# Side chains at a minibinder's interface with a bacterial mRNA interferase

A proline at the end of a run of acidic residues marks this site on a bacterial mRNA interferase, an RNA-cleaving enzyme. The binder is a 73-residue helical miniprotein. All structures are computed, and the effect of each substitution is inferred from those models rather than measured.

Target: MLTLNHGEVWLANLNPGRGTEPGKTRPVLIVQSQALLDAGHPSTLVLPLTTKLIEDAEPLRLRLPAQDQLEQVSDVLVDQLRAVDNRRLIGQALATCDAEFMRRVYAALCEVMDVPNVA

Starting binder: SEERARLYRRLRATSSQYFMYATYFIDLKYLLAEREGEETEETRQIRELADRLKEAEDEMREEMEEIRRRMAS

The two are predicted to dock like this:
Amino acid sequence: MLTLNHGEVWLANLNPGRGTEPGKTRPVLIVQSQALLDAGHPSTLVLPLTTKLIEDAEPLRLRLPAQDQLEQVSDVLVDQLRAVDNRRLIGQALATCDAEFMRRVYAALCEVMDVPNVA
Amino acid sequence: SEERARLYRRLRATSSQYFMYATYFIDLKYLLAEREGEETEETRQIRELADRLKEAEDEMREEMEEIRRRMAS
């Protein structure tokens, strides 16, 4: 049974197959609350990653170093928040982001969503 | 207060322009990536524009931070 955790990076098929080219499978960062994940919610909130890096693009992008099974340095696309059906998540976690990085993700999300920052 | 309302309107206007420039910056960097290795007058001008956009972004972000500090006091 696959267990999904907040802050994990997973490979995801983001191409729904309705006229778009297949092979747009890319890593995604899980930002859904752990409580919702533990409840077995059938969809998951994620941020896609890209290896097409753009320097100095915060808060729209956050740089994630290569780590664990995530073999290439990536940008987290903060402005591309989306829900995906859990069946799109493939294999197992490639990486687990630490709390410090996730705090940066939350701050960036708050800024792009016009939500007051949590001090 | 009227001052707080004025500061909020200024913050909103500056933030809007900041994100407009930030998205233009990313668009220009994508354009340069598609032409990687190409050294033409056009790619040079695109790089210069991206640099100027980033400088303007940094100034607007500093202004936004100052406005937020004043609104919090």

That proline is the target's Pro59, in a loop running from Lys52 to Leu60. The binder's first helix lies along this loop, and its second reaches the target's Asp56 and Glu111. Each design is compared with the reference, the best binder so far. Substitutions are always in the binder.

## Tyrosine in place of Lys29, asparagine in place of Tyr30 and Arg61

On the first helix, Lys29 rests against target Ile54 and Tyr30 hydrogen-bonds to target Arg61. The binder's own Arg61, on the second helix, pairs with target Glu111. As for this trio, the binder ends up with worse predicted binding. No reliable pose emerges, perhaps because asparagine is too short to keep either polar link.

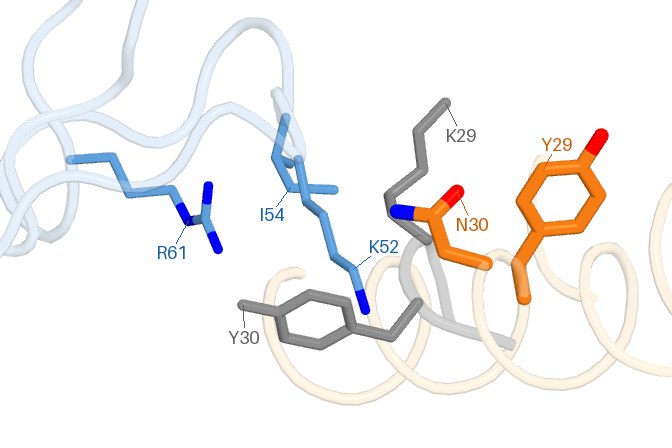
Tyr29 and Asn30 are overlaid on the earlier pose near target Lys52, Ile54 and Arg61, with old side chains gray, new ones orange and target residues blue. Here and below, any dashes link polar atoms that lie close in one sampled model; the discussion ignores those that don't recur across predictions.

## Glutamate in place of Tyr30, leucine in place of Ala33

Tyr30 bonds to target Arg61, while Ala33, a turn further along, makes no lasting contact. The change helps predicted binding, and this design becomes the reference. Glu30 forms a salt bridge with target Arg61 and touches Ile54, and Leu33 reaches target Lys52. Charge pairing and added nonpolar contact may both contribute.

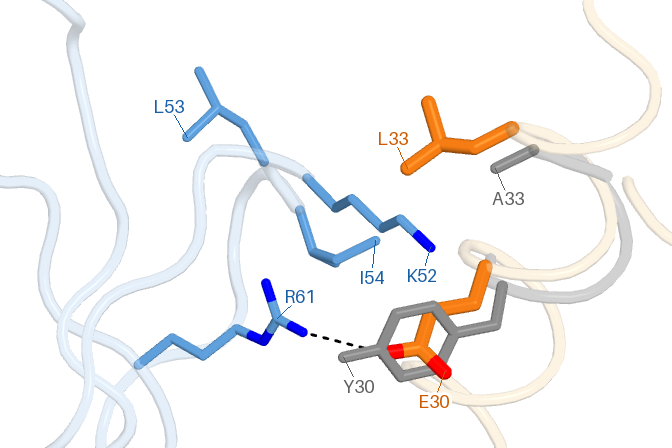
Glu30 and Leu33 appear with target Lys52, Leu53, Ile54 and Arg61.

## Tyrosine in place of Phe19, glutamine in place of Arg61

Phe19, on the first helix, covers target Pro59 and Leu60, and binder Arg61 pairs with target Glu111. Following these substitutions, the binder is expected to bind far more weakly. Its placement is uncertain. A hydroxyl may suit that nonpolar patch poorly, and glutamine gives up the charge.

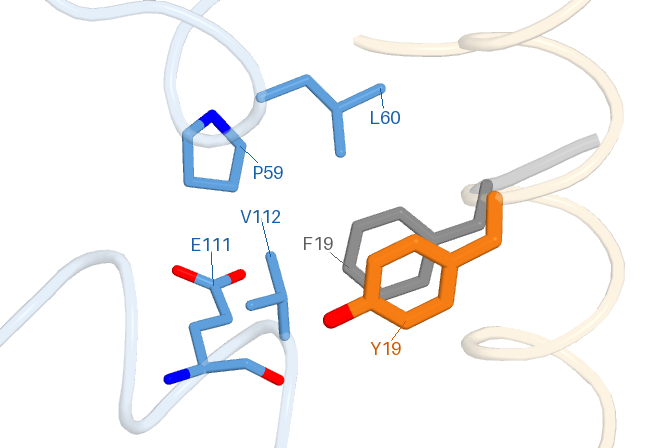
Tyr19 is overlaid on the earlier pose by target Pro59, Leu60, Glu111 and Val112.

## Tryptophan in place of Thr23, valine in place of Glu30

Thr23 grazes target Leu60, and Glu30 contacts target Ile54 and Arg61. As for this pair, modelled binding ends up about as before, so the reference stays. Trp23 still only grazes Leu60, and Val30 keeps the Ile54 contact without the salt bridge, which therefore seems dispensable here.

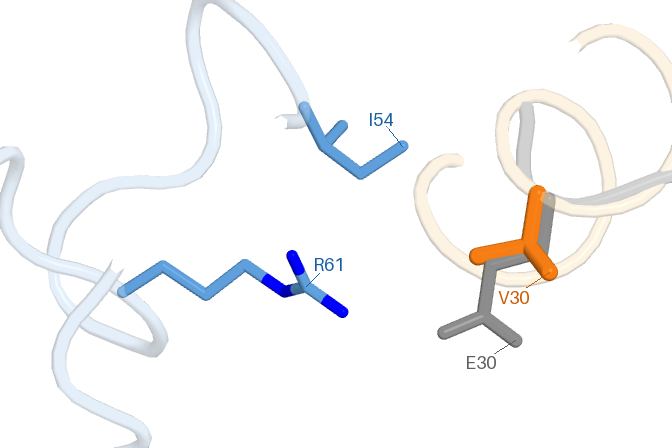
Val30 appears with target Ile54 and Arg61.

## Tyrosine in place of Phe25, isoleucine in place of Lys29, methionine in place of Leu33

These first-helix residues lie against target Asp56, Ile54 and Lys52, respectively. The change hurts predicted binding. Ile29 and Met33 keep the same partners, but Tyr25 only brushes the loop. Looser packing is a possible cause, though no substitution is isolated.

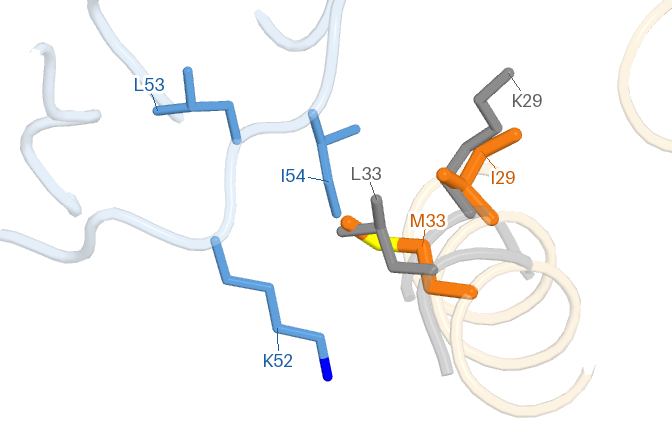
Ile29 and Met33 appear with target Lys52, Leu53 and Ile54.

## Phenylalanine in place of Tyr18, tyrosine in place of Phe25, threonine in place of Ile26

On the first helix, Tyr18 touches target Pro59, Phe25 target Asp56, and Ile26 target Ala57 and Leu60. Following these substitutions, computed binding is much weaker, with no dependable pose. Threonine's hydroxyl may be unwelcome beside the nonpolar Ala57 and Leu60.

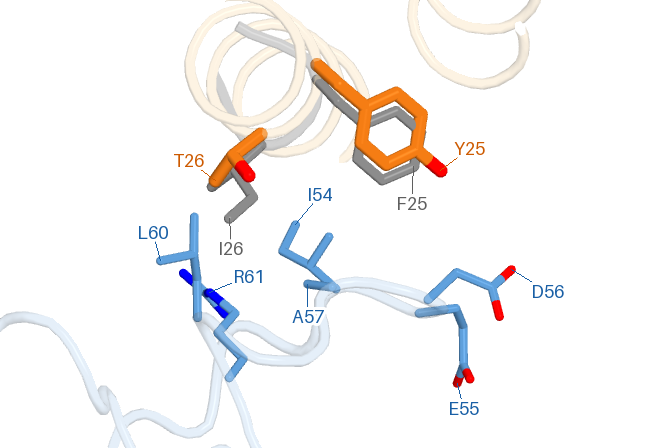
Tyr25 and Thr26 are overlaid on the earlier pose along target Ile54 to Ala57, Leu60 and Arg61.

## Leucine in place of Phe25, proline in place of Lys29

Phe25 leans on target Asp56 and Lys29 on target Ile54. As for this pair, the binder ends up with far worse predicted binding. The model cannot place it with confidence. Proline lacks the backbone NH that a helix needs and probably distorts this one, while leucine removes a broad ring.

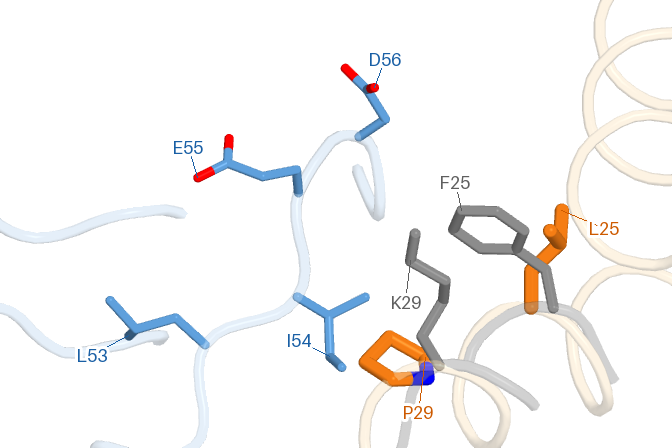
Leu25 and Pro29 are overlaid on the earlier pose beside target Leu53 to Asp56.

## Lysine in place of Glu57

Glu57, on the second helix, has no stable target contact. The change helps predicted binding and gives a new reference. Lys57 hydrogen-bonds to the backbone of target Asp56, a role binder Lys54 gives up. Binder Arg68 gains a salt bridge with target Glu111, while Tyr18 leaves target Pro59. A positive charge likely suits this acidic loop better than a negative one.

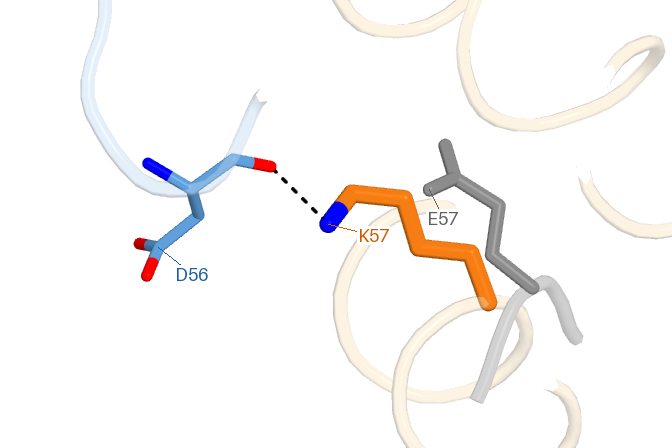
Lys57 appears with target Asp56.

## Asparagine in place of Ser15, leucine in place of Tyr18, glycine in place of Lys29

Ser15, on the first helix, has no regular partner. Tyr18 bonds to the backbone of target Glu58, and Lys29 touches target Ile54. Following these substitutions, the binder is predicted to bind far more weakly. No clear pose remains, and losing Tyr18's ring and hydroxyl is one possible reason.

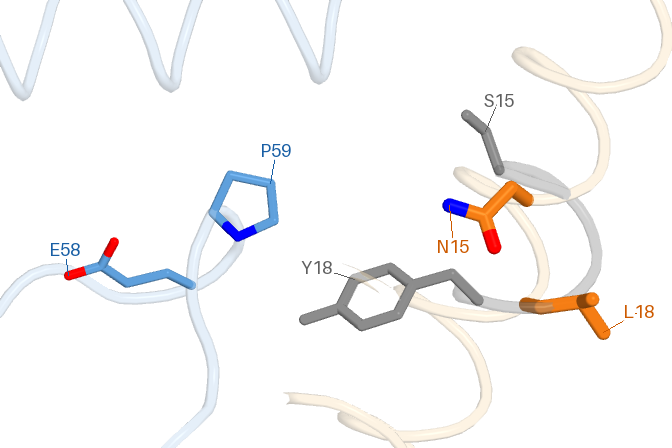
Asn15 and Leu18 are overlaid on the earlier pose near target Glu58 and Pro59.

## Tyrosine in place of Phe25 and Arg68, histidine in place of Lys54

Phe25 and Lys54 both touch target Asp56, and Arg68, on the second helix, pairs with target Glu111. As for this set, expected binding ends up about the same, leaving the reference in place. Tyr25 meets target Ile54 and bonds to the Glu55 backbone, while His54 and Tyr68 bond to their predecessors' partners. The new hydrogen bonds may offset the lost salt bridge.

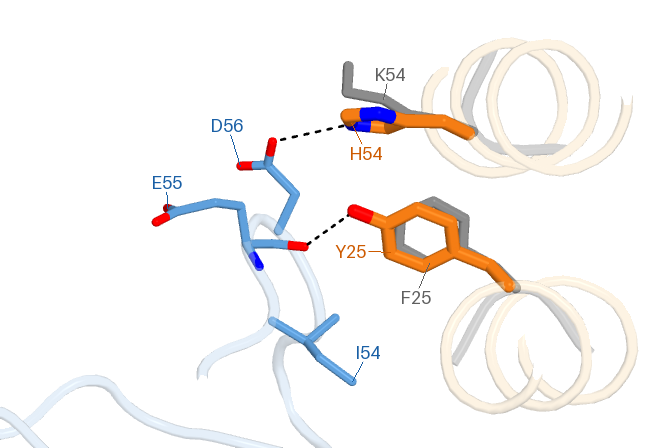
Tyr25 and His54 appear with target Ile54, Glu55 and Asp56.

## Leucine in place of Phe25, phenylalanine in place of Leu33

Phe25 contacts target Asp56, and Leu33 target Lys52. The change badly hurts predicted binding and leaves the pose unresolved. Both designs with Leu25 fare poorly, suggesting a preference for a ring there, although Phe33 could also crowd the loop.

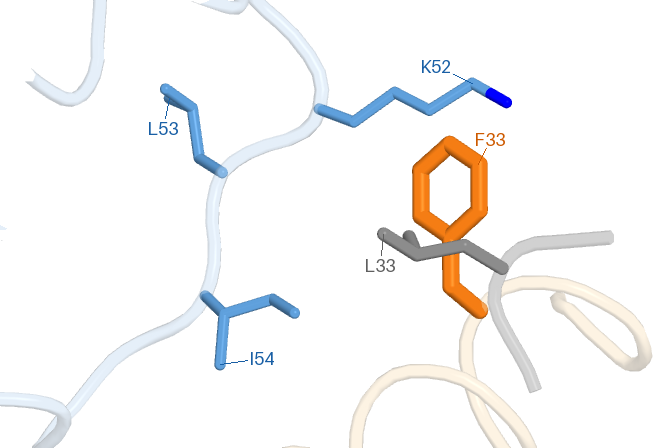
Phe33 appears with target Lys52, Leu53 and Ile54.

## Glycine in place of Lys29, leucine in place of Met71

Lys29 rests on target Ile54, while Met71, at the second helix's end, holds no contact. Following these substitutions, modelled binding is about as strong as before, and the reference stands. Leu71 finds no partner and Gly29 hardly reaches Ile54, but binder Phe25 now touches that residue, possibly compensating.

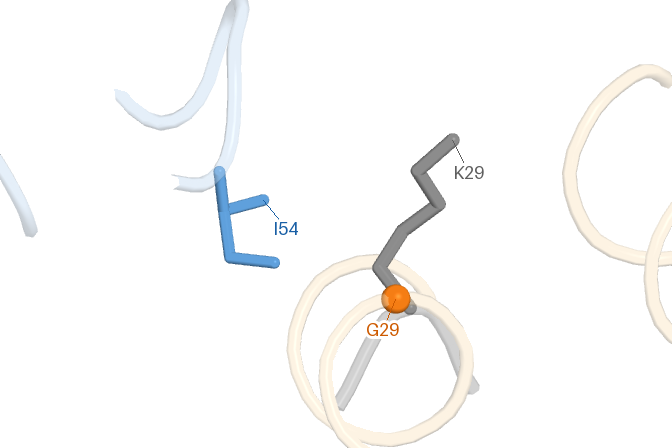
Gly29 appears with target Ile54.

## Asparagine in place of Ser15, isoleucine in place of Phe19, valine in place of Ile26

Ser15 lacks a partner, Phe19 covers target Pro59, Leu60 and Glu111, and Ile26 touches target Ile54, Ala57 and Leu60. As for this trio, the binder ends up with far better predicted binding and becomes the reference.

Asn15 bonds to the backbone of target Glu111 and touches Pro116. Ile19 meets target Pro59, Glu111 and Val112, and Val26 retains Ala57 and Leu60. Binder Tyr18 loses its hydrogen bond, but Tyr8 and Leu11, early in the first helix, now engage the target's C-terminal tail. Smaller side chains at 19 and 26 may let the helix settle against that tail. Asn15 also occurs in the much weaker Leu18 design, so it is no guarantee of improvement.

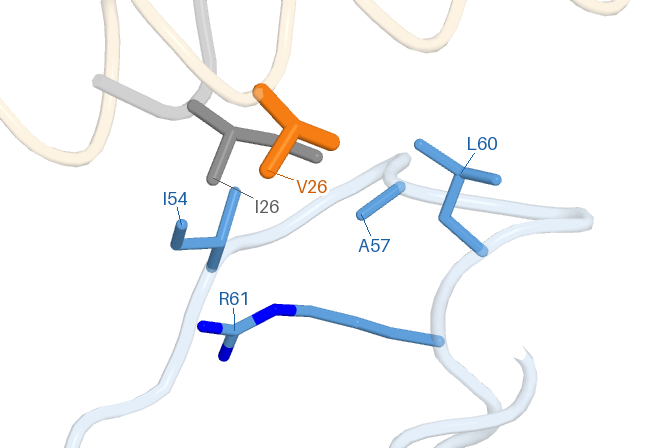
Val26 appears with target Ile54, Ala57, Leu60 and Arg61.

## Valine in place of Tyr8, histidine in place of Lys54, leucine in place of Met64

Tyr8 bonds to the backbone of target Pro116 and lies against Pro116 and Val118. On the second helix, Lys54 touches target Asp56 and Met64 target Glu111. The change hurts predicted binding. His54 keeps its contact, but Val8 and Leu64 lose theirs, probably for lack of reach.

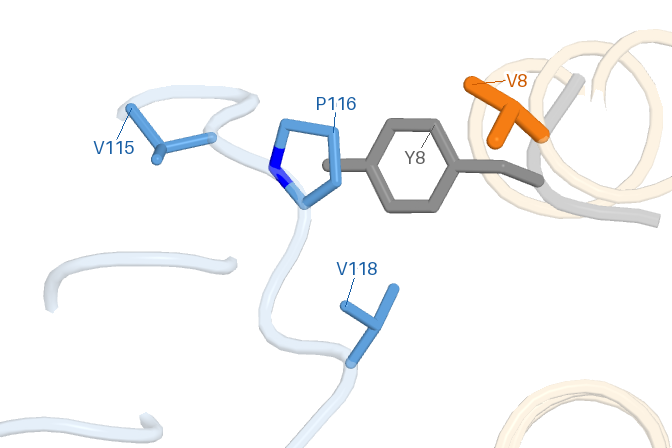
Val8 appears with target Val115, Pro116 and Val118.

## Alanine in place of Lys29, tryptophan in place of Glu30, leucine in place of Lys57

Lys29 touches target Ile54, Glu30 pairs with target Arg61, and Lys57 bonds to the backbone of target Asp56 and Glu58. Following these substitutions, expected binding is far weaker. Ala29 still meets Ile54, and Trp30 lies against target Lys52 and Ile54, but Leu57 contacts nothing. Since earlier designs tolerate losing Lys29 or Glu30, suspicion falls on the missing Lys57 or the bulk of Trp30.

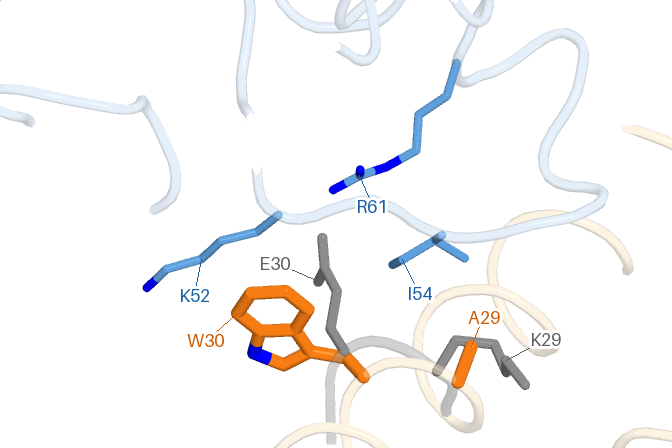
Ala29 and Trp30 appear with target Lys52, Ile54 and Arg61.

## Phenylalanine in place of Tyr8

Tyr8 holds target Pro116 and Val118 through packing and a bond to the Pro116 backbone. As for this single substitution, the binder ends up with far worse predicted binding. Phe8 only skims Pro116, and binder Lys57 and Met64 each lose a contact. Only the hydroxyl is removed, so it likely anchors the ring to the tail.

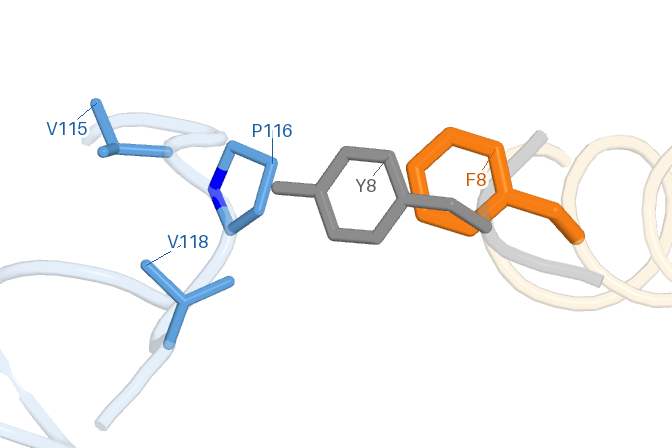
Phe8 appears with target Val115, Pro116 and Val118.

## Phenylalanine in place of Leu11, glutamine in place of Met64

Leu11 sits against target Pro116 and Met64 against target Glu111. The change greatly hurts predicted binding. Phe11 makes no lasting contact, Gln64 scarcely reaches Glu111, and binder Tyr8 loses its hydrogen bond. The larger ring may dislodge the tail, though Gln64 could share responsibility.

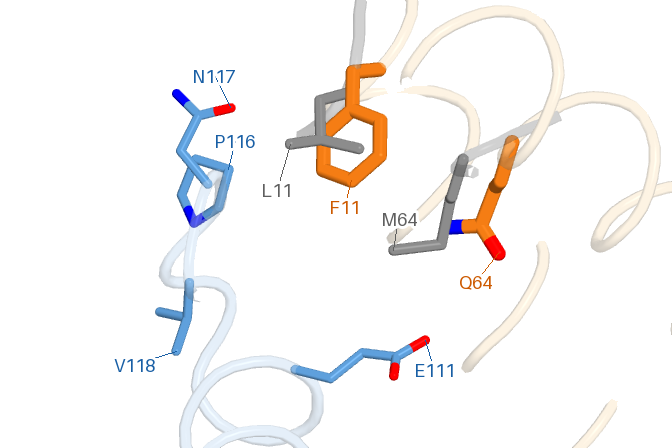
Phe11 and Gln64 appear with target Glu111, Pro116, Asn117 and Val118.

## What the predictions favor

The best design carries Asn15, Ile19, Val26, Glu30, Leu33 and Lys57. It has a confidently modelled interface and is predicted to bind far better than the starting binder.

Final binder: SEERARLYRRLRATNSQYIMYATYFVDLKELLLEREGEETEETRQIRELADRLKEAKDEMREEMEEIRRRMAS

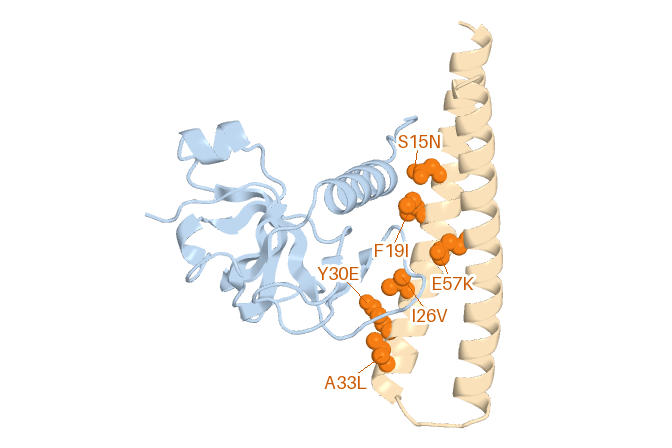
The final complex shows the target in pale blue, the binder in pale orange and the substituted side chains as orange spheres.

The predictions favor a binder that holds both the target's acidic loop and its tail. At the tail, they favor tyrosine at binder position 8, with Leu11 and Asn15 beside target Pro116 and Met64 against target Glu111. Along the loop, they favor modest nonpolar side chains at 19 and 26, aromatic rings at 18 and 25, and a positive hydrogen-bond donor at 57. Glu30 and Leu33 suit the loop's edge, though position 30, like 29, allows some variation.

Only Tyr8 and Lys57 are tested singly, so the other preferences are less certain. The predictions argue against removing the hydroxyl at 8 or restoring an acid at 57 and, more tentatively, against hydroxyls at 19 or 26, bulky rings at 11 or 33, and proline within the first helix.